Scientist: The target is an IS4 family transposase from Paraburkholderia: MFWLTMISRCAPQAPAEAAFTPTEIELLERIVPDLPLTAQAPPLLRNLIKVARLGGYLGRASDAPPGNTVVWRGMRRLTDIQLGYELALNRSG

The starting nanobody, numbered sequentially, is: DVQLQESGGGLVQAGGSLRLSCAASGSTSSINFMGWWRQAPGKEREFVARIVGGELNGLADSVKGRFTISIDSAENTLALQMNRLKPEDTAVYYCFAIDGGLYWGQGTQVTVSS

A model of the two together, with the target as the first chain:
């Protein structure tokens, strides 16, 4: 399976804010570095890939696109990270 | 391919409630990532709410505490419960789904009168 095929199905201009909150986007940028193959992907797809990688997707050129399980696992992990981030902000305030 | 059909829009007084529905069809895979956008006249589309796996939700700050998102994965039906509506919530509301691509419906009009 090819990421380019999946990219062509996604609206290339869709912003990350179409599916993610600003805090989620900020956390993904801080925690998950871009992969060379998808660094210039449209923002929504780029962030979907980061979520999948939190869920265990390796993102190698030969890998199939991420399935629903790794996306769900990544979103669960991101949700837990955001809770910790928000708790830390409250303590420092 | 995924087809999305929104329903439940209409005219409501400020402080009122509406429940939007989005039925998904056309795909054999279970849709796991769905949400809502809205577009007010003269403005860009804005994120409203998203849910993953029927349980992991995210909501825009402007609707937190007022809107609730849920999905019936057995019927591929997405719902948006909108409470304490304000005139600022007036927009066309679009359902979207992510399943190998980004899909959205034709939209449903919500108008909140003061």
């Amino acid at each position: 399976m090819f990421w380019l095929t999946m990219i062509s199905r996604c609206a290339p201009q869709a912003p990350a804010e179409a599916a993610f909150t600003p805090t989620e986007i900020e956390l993904l940028e801080r925690i998950v570095p871009d992969l060379p193959l998808t660094a210039q992907a449209p923002p929504l797809l780029r962030n979907l890939i980061k979520v999948a990688r939190l869920g265990g997707y390796l993102g190698r050129a030969s890998d199939a696109p991420p399935g629903n399980t790794v996306v769900w696992r990544g979103m669960r992990r991101l949700t837990d990270i955001q809770l910790g981030y928000e708790l830390a902000l409250n303590r420092s305030g | 391919d995924v087809q999305l059909q929104e329903s439940g829009g209409g005219l409501v007084q400020a402080g009122g409630s509406l429940r939007l529905s989005c039925a998904a069809s056309g795909s054999t895979s279970s849709i796991n990532f769905m949400g809502w956008w809205r577009q007010a006249p003269g403005k860009e589309r804005e994120f409203v709410a998203r849910i993953v796996g029927g349980e992991l939700n995210g909501l825009a700050d402007s609707v937190k505490g007022r809107f609730t998102i849920s999905i019936d994965s057995a019927e591929n039906t997405l719902a948006l419960q909108m409470n304490r509506l304000k005139p600022e919530d007036t927009a066309v509301y679009y359902c979207f789904a992510i399943d190998g691509g980004l899909y959205w419906g034709q939209g449903t009009q919500v108008t909140v009168s003061s």

All structures and binding effects here are predicted, not measured.

Is E55D, in the binder's CDR2, an upgrade for binding?

Colleague: No, it's predicted to be a sideways move. E55 has no steady partner, while aspartate forms a salt bridge with target R76, perhaps too exposed to water to matter. The starting design remains the incumbent.

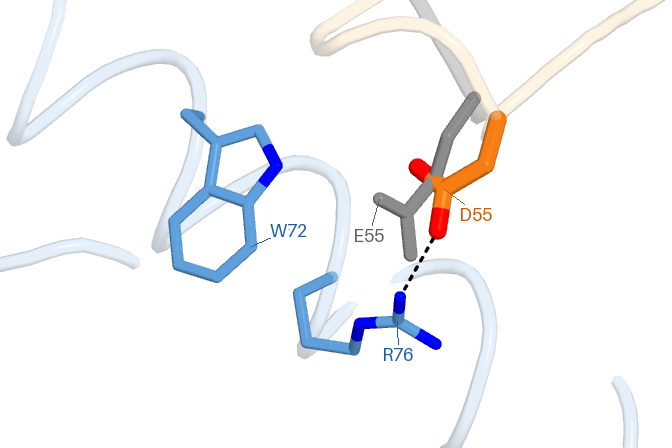
E55D beside W72 and R76, with the old side chain gray, the new one orange and target residues blue. Throughout, dashed lines are the polar contacts of just the one model drawn; only those that persist from model to model count as bonds in the text.

Scientist: After G58L in CDR2, how well does this binder bind?

Colleague: Probably far better than before, and this mutant becomes the incumbent. Both residues only graze target T21, so local contacts don't explain the predicted gain. The pose shifts, bringing binder S29 and D99 into hydrogen bonds with target N68.

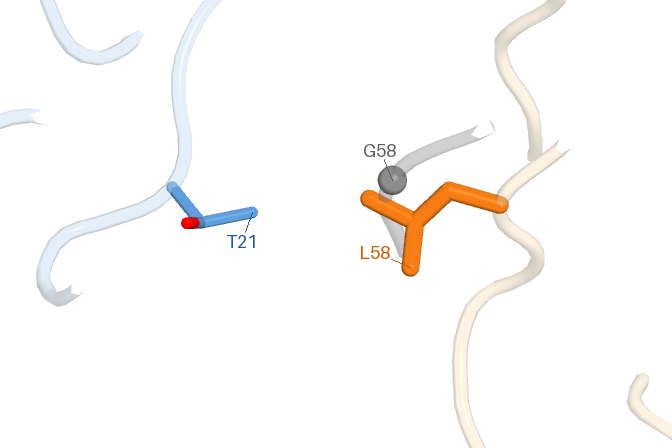
G58L beside target T21.

Scientist: Is the interaction likely to be reinforced by L56F in CDR2?

Colleague: No, it's predicted to be badly undermined. Phenylalanine keeps leucine's contacts with target M75 and R76 and adds W72, but binder S29 and S30 lose their hydrogen bonds to target N68. The larger ring may unseat CDR1.

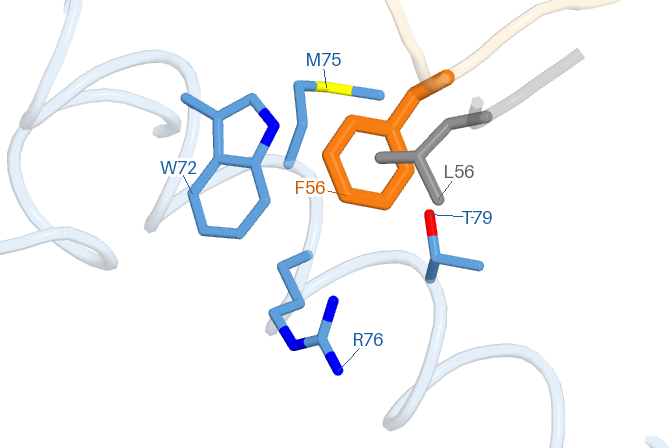
L56F among target W72, M75 and R76.

Scientist: Is the mutant with F33M in CDR1 and I98V in CDR3 a stronger binder?

Colleague: Yes, it's predicted to be stronger, and becomes the incumbent. Methionine keeps target F20 and M75 but gives up A19 and V71, while valine trades target L48 for L44. The pose shifts, and binder I31 and N32 take over the hydrogen bonding to target N68. Slimmer side chains may fit better, though neither change can be credited alone.

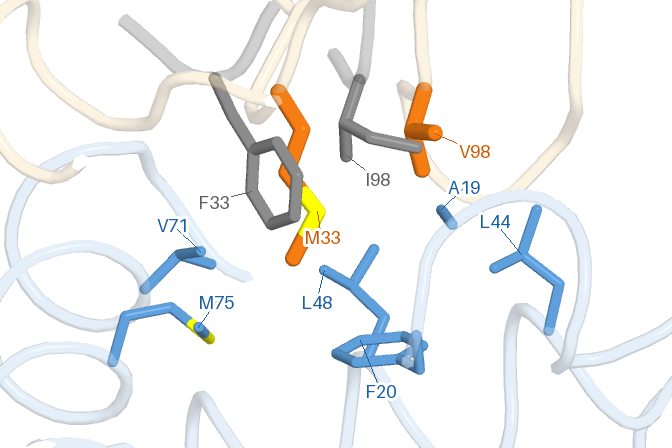
F33M and I98V near target F20, L44, L48 and M75.

Scientist: Summarise the binding consequence of N32K with M33I, both in CDR1.

Colleague: Greatly reduced binding is predicted. In the incumbent, N32 hydrogen-bonds to target N68 and M33 rests against target F20 and M75. The mutant has no reliable pose, so contacts can't explain the drop.

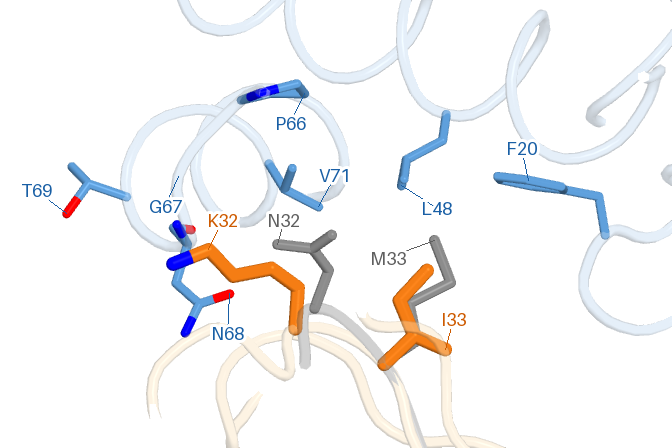
N32K and M33I overlaid on the earlier pose, near target F20, N68 and V71.

Scientist: Are N32K and M33I, plus G100L in CDR3, an upgrade over the incumbent?

Colleague: Yes, a predicted upgrade, and all three carry forward. Where glycine hardly made contact, leucine nestles against target W3, I7, L45, P65 and P66. Binder K32 keeps the hydrogen bond to target N68, and I33 covers target A19 and F20. Only G100L separates this mutant from the previous one, so it accounts for the rescue, probably by burying that hydrophobic patch.

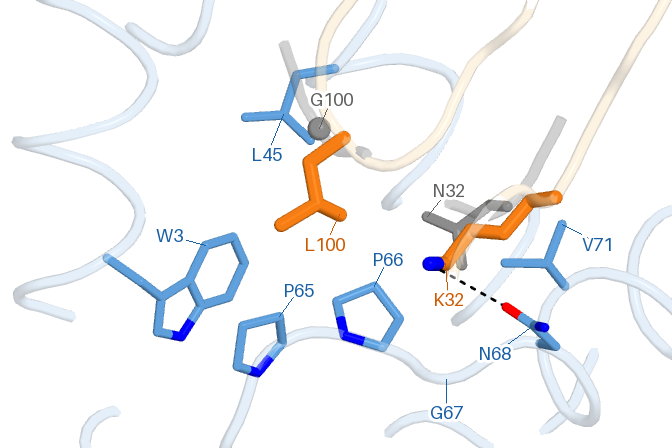
N32K and G100L near target W3, L45, P65, P66 and N68.

Scientist: After K32S in CDR1 and R50D in CDR2, how well does it bind?

Colleague: Probably far less well, with no dependable pose predicted. The incumbent's R50 forms a salt bridge with target E24 and a hydrogen bond to the A19 backbone. Aspartate could repel E24, while serine may be too short to replace lysine against target N68 and V71.

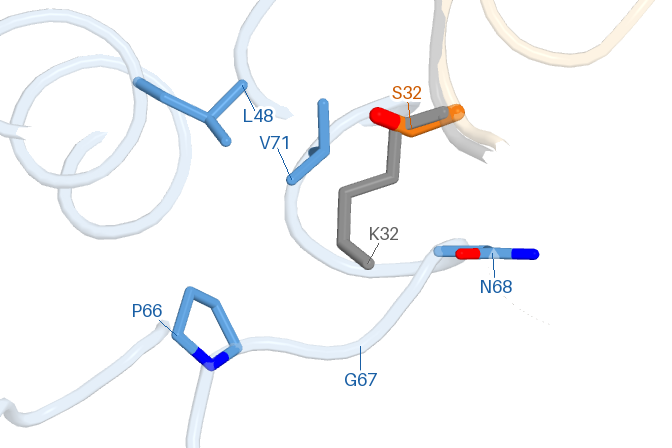
K32S overlaid on the earlier pose, near target G67, N68 and V71.

Scientist: Are E55F and L56M, in CDR2, likely to reinforce the interaction?

Colleague: No, they're expected to undermine it severely. Phenylalanine settles against target W72, which glutamate only skimmed, but binder positions 52 and 56 both lose that tryptophan. The new ring may displace more useful packing.

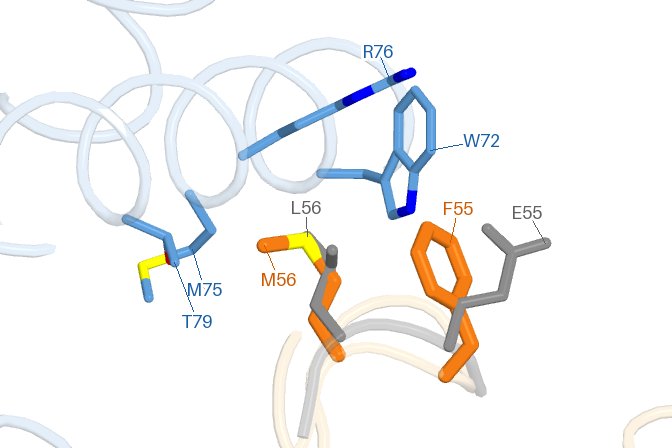
E55F and L56M near target W72, M75 and R76.

Scientist: Is the CDR2 mutant G53R a stronger binder?

Colleague: No, it's predicted to be much weaker, with no trustworthy pose. Glycine just brushes target W72, and there may be no room for arginine.

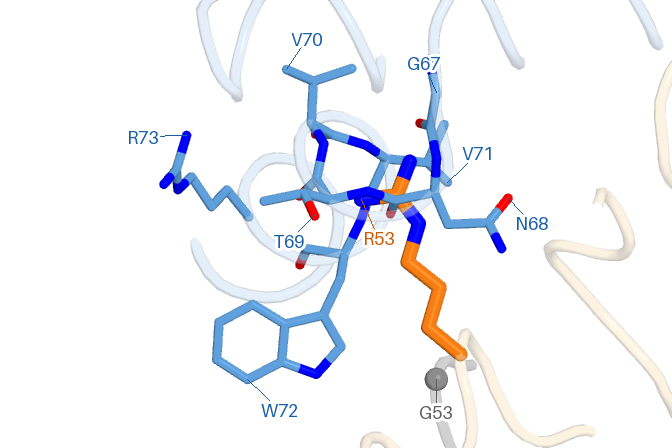
G53R overlaid on the earlier pose, near target N68, W72 and R73.

Scientist: Summarise what R50G with E55S does to binding.

Colleague: Sharply reduced binding is expected, and the pose is uncertain. Binder E55 scarcely meets target W72, so losing arginine's bonds to target A19 and E24 seems the likelier cause.

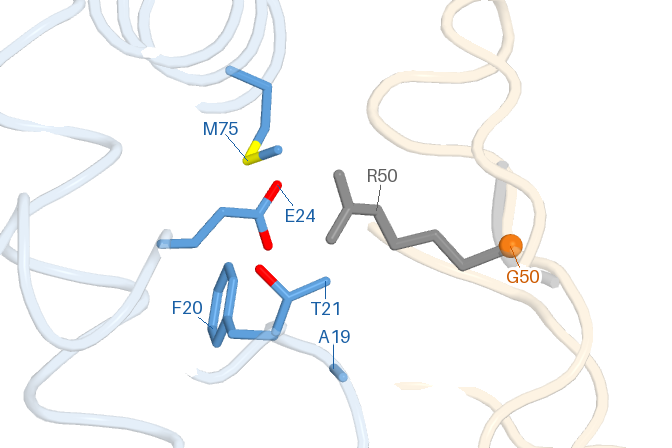
R50G overlaid on the earlier pose, near target A19 and E24.

Scientist: Is the CDR1 combination S29G, K32N and I33F an upgrade?

Colleague: No, it's a predicted downgrade. Position 33 gains target L48, but positions 29 and 32 lose their hydrogen bonds to target N68, and 32 also lets go of target G67 and V71. The added packing apparently doesn't compensate.

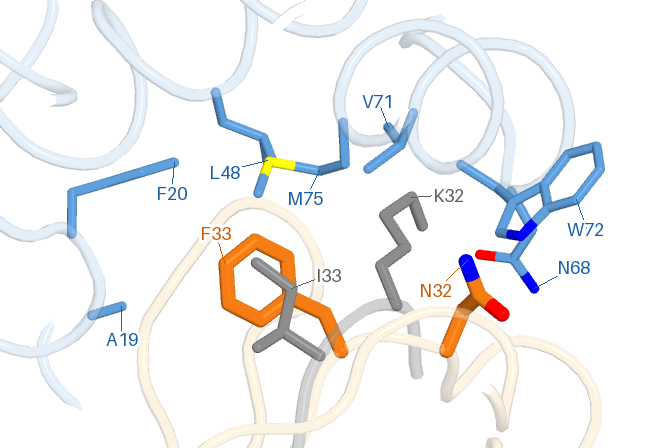
K32N and I33F near target F20, L48, N68 and V71.

Scientist: After K32F and L100G, how well does it bind?

Colleague: Far less well, the prediction suggests. Phenylalanine adds contacts with target L48 and P66, but its ring cannot replace lysine's hydrogen bond to N68. Glycine vacates the target patch around W3 and I7, plausibly the larger cost.

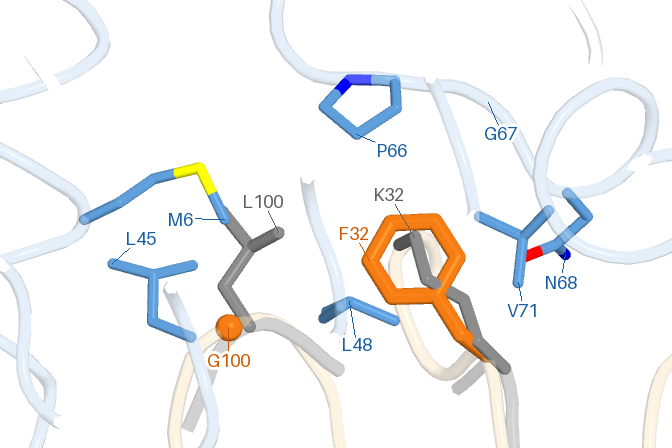
K32F and L100G near target L45, L48, P66 and N68.

Scientist: Is the interaction likely to be reinforced by L58Y with L100K?

Colleague: No, it's predicted to be heavily undermined, leaving no clear pose. Lysine would bring a charge into the hydrophobic patch that binder L100 fills. Tyrosine may also contribute, although binder L58 only skirts target T21 and E24.

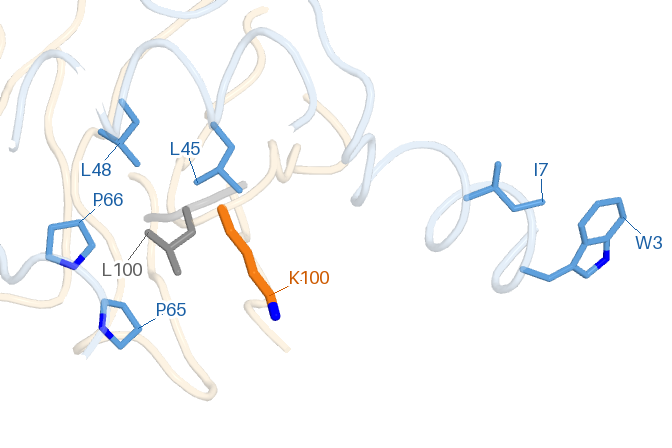
L100K among target W3, I7, L45 and P65.

Scientist: Is the mutant with G53D and L100R a stronger binder?

Colleague: No, it's computed to be far weaker, and can't be placed reliably. Arginine probably suits leucine's greasy site as poorly as lysine does, and aspartate may crowd target W72 where glycine fits.

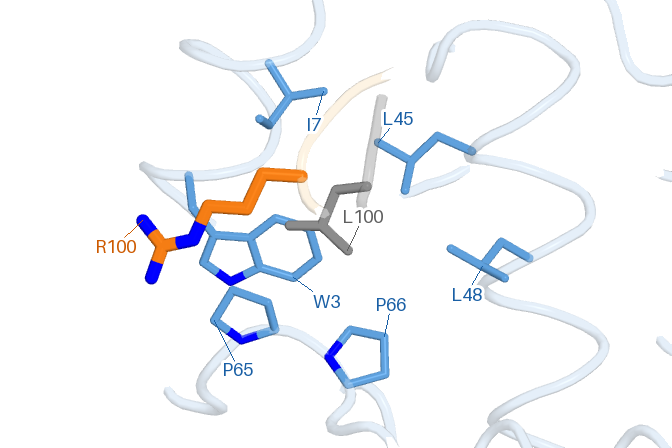
L100R overlaid on the earlier pose, near target W3, I7 and L45.

Scientist: Summarise the effect of S29V, in CDR1, on binding.

Colleague: Essentially unaltered binding is predicted, so the incumbent stays. Position 29 hydrogen-bonds to target N68 through its backbone, which valine preserves. Binder K32 loses its own bond to N68 at little apparent cost.

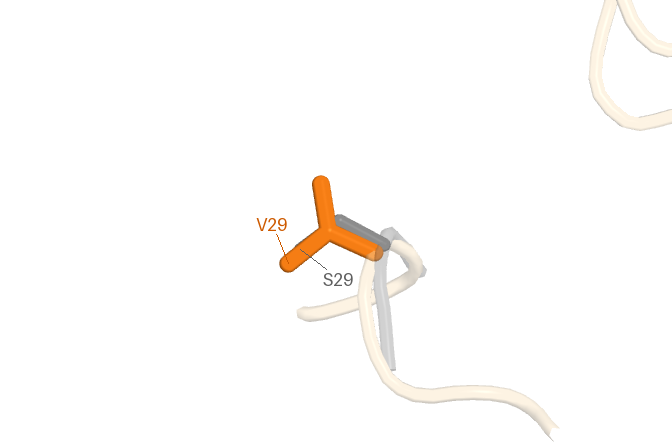
S29V, with no target residue close enough to draw.

Scientist: Are S29Q and I31N in CDR1, together with L100G, an upgrade?

Colleague: No, a steep predicted downgrade, with no settled pose. In the incumbent, S29 bonds to target N68 through its backbone and I31 hardly reaches it, so losing the packing of binder L100 is the main suspect, though it isn't isolated here.

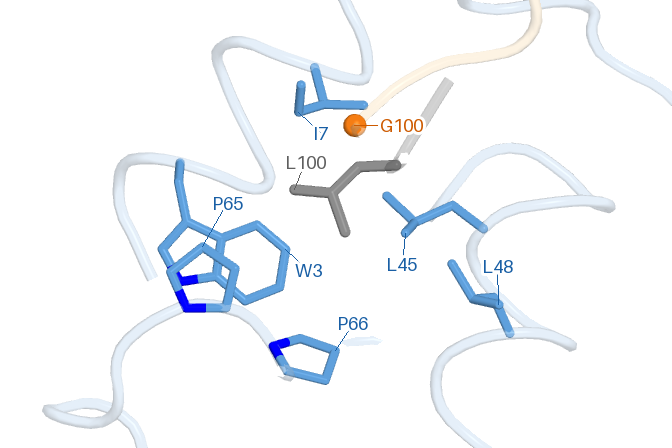
L100G overlaid on the earlier pose, near target W3, I7, L45 and P66.

Scientist: Which design comes out best?

Colleague: The one carrying N32K, F33I, G58L, I98V and G100L, which has a confidently modelled interface and is predicted to bind far better than the start: DVQLQESGGGLVQAGGSLRLSCAASGSTSSIKIMGWWRQAPGKEREFVARIVGGELNLLADSVKGRFTISIDSAENTLALQMNRLKPEDTAVYYCFAVDLGLYWGQGTQVTVSS

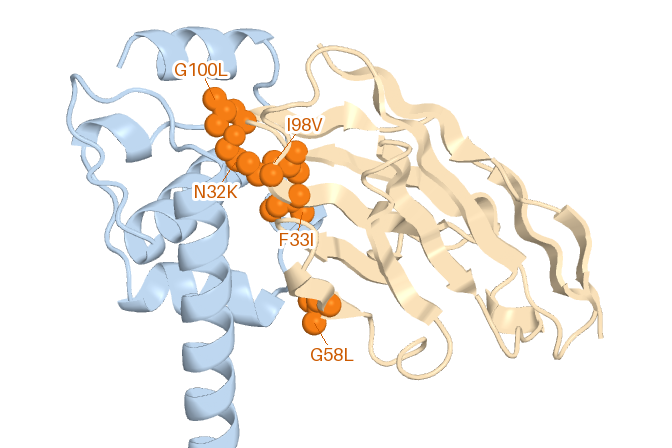
The final complex, with the target pale blue, the binder pale orange and the changed side chains as orange spheres.

Scientist: What does this target want from a binder?

Colleague: The predictions favor hydrophobic packing around two polar anchors: binder R50 against target E24 and the A19 backbone, and CDR1 hydrogen bonds to target N68. Leucine at 100 fills the target's W3, I7, L45, P65 and P66 patch, and binder K32 with I33 is favored only alongside it. Aliphatic side chains at 33, 52, 56 and 98 cover target F20, W72, M75 and L44, while framework W37 holds target A18. Leucine at 58 is strongly favored over glycine, for reasons the contacts leave unclear.

They argue against charge or glycine at 100, replacing R50, charged residues at 53 and phenylalanine at 56, though the evidence on R50 and on charge at 100 comes only from combined changes.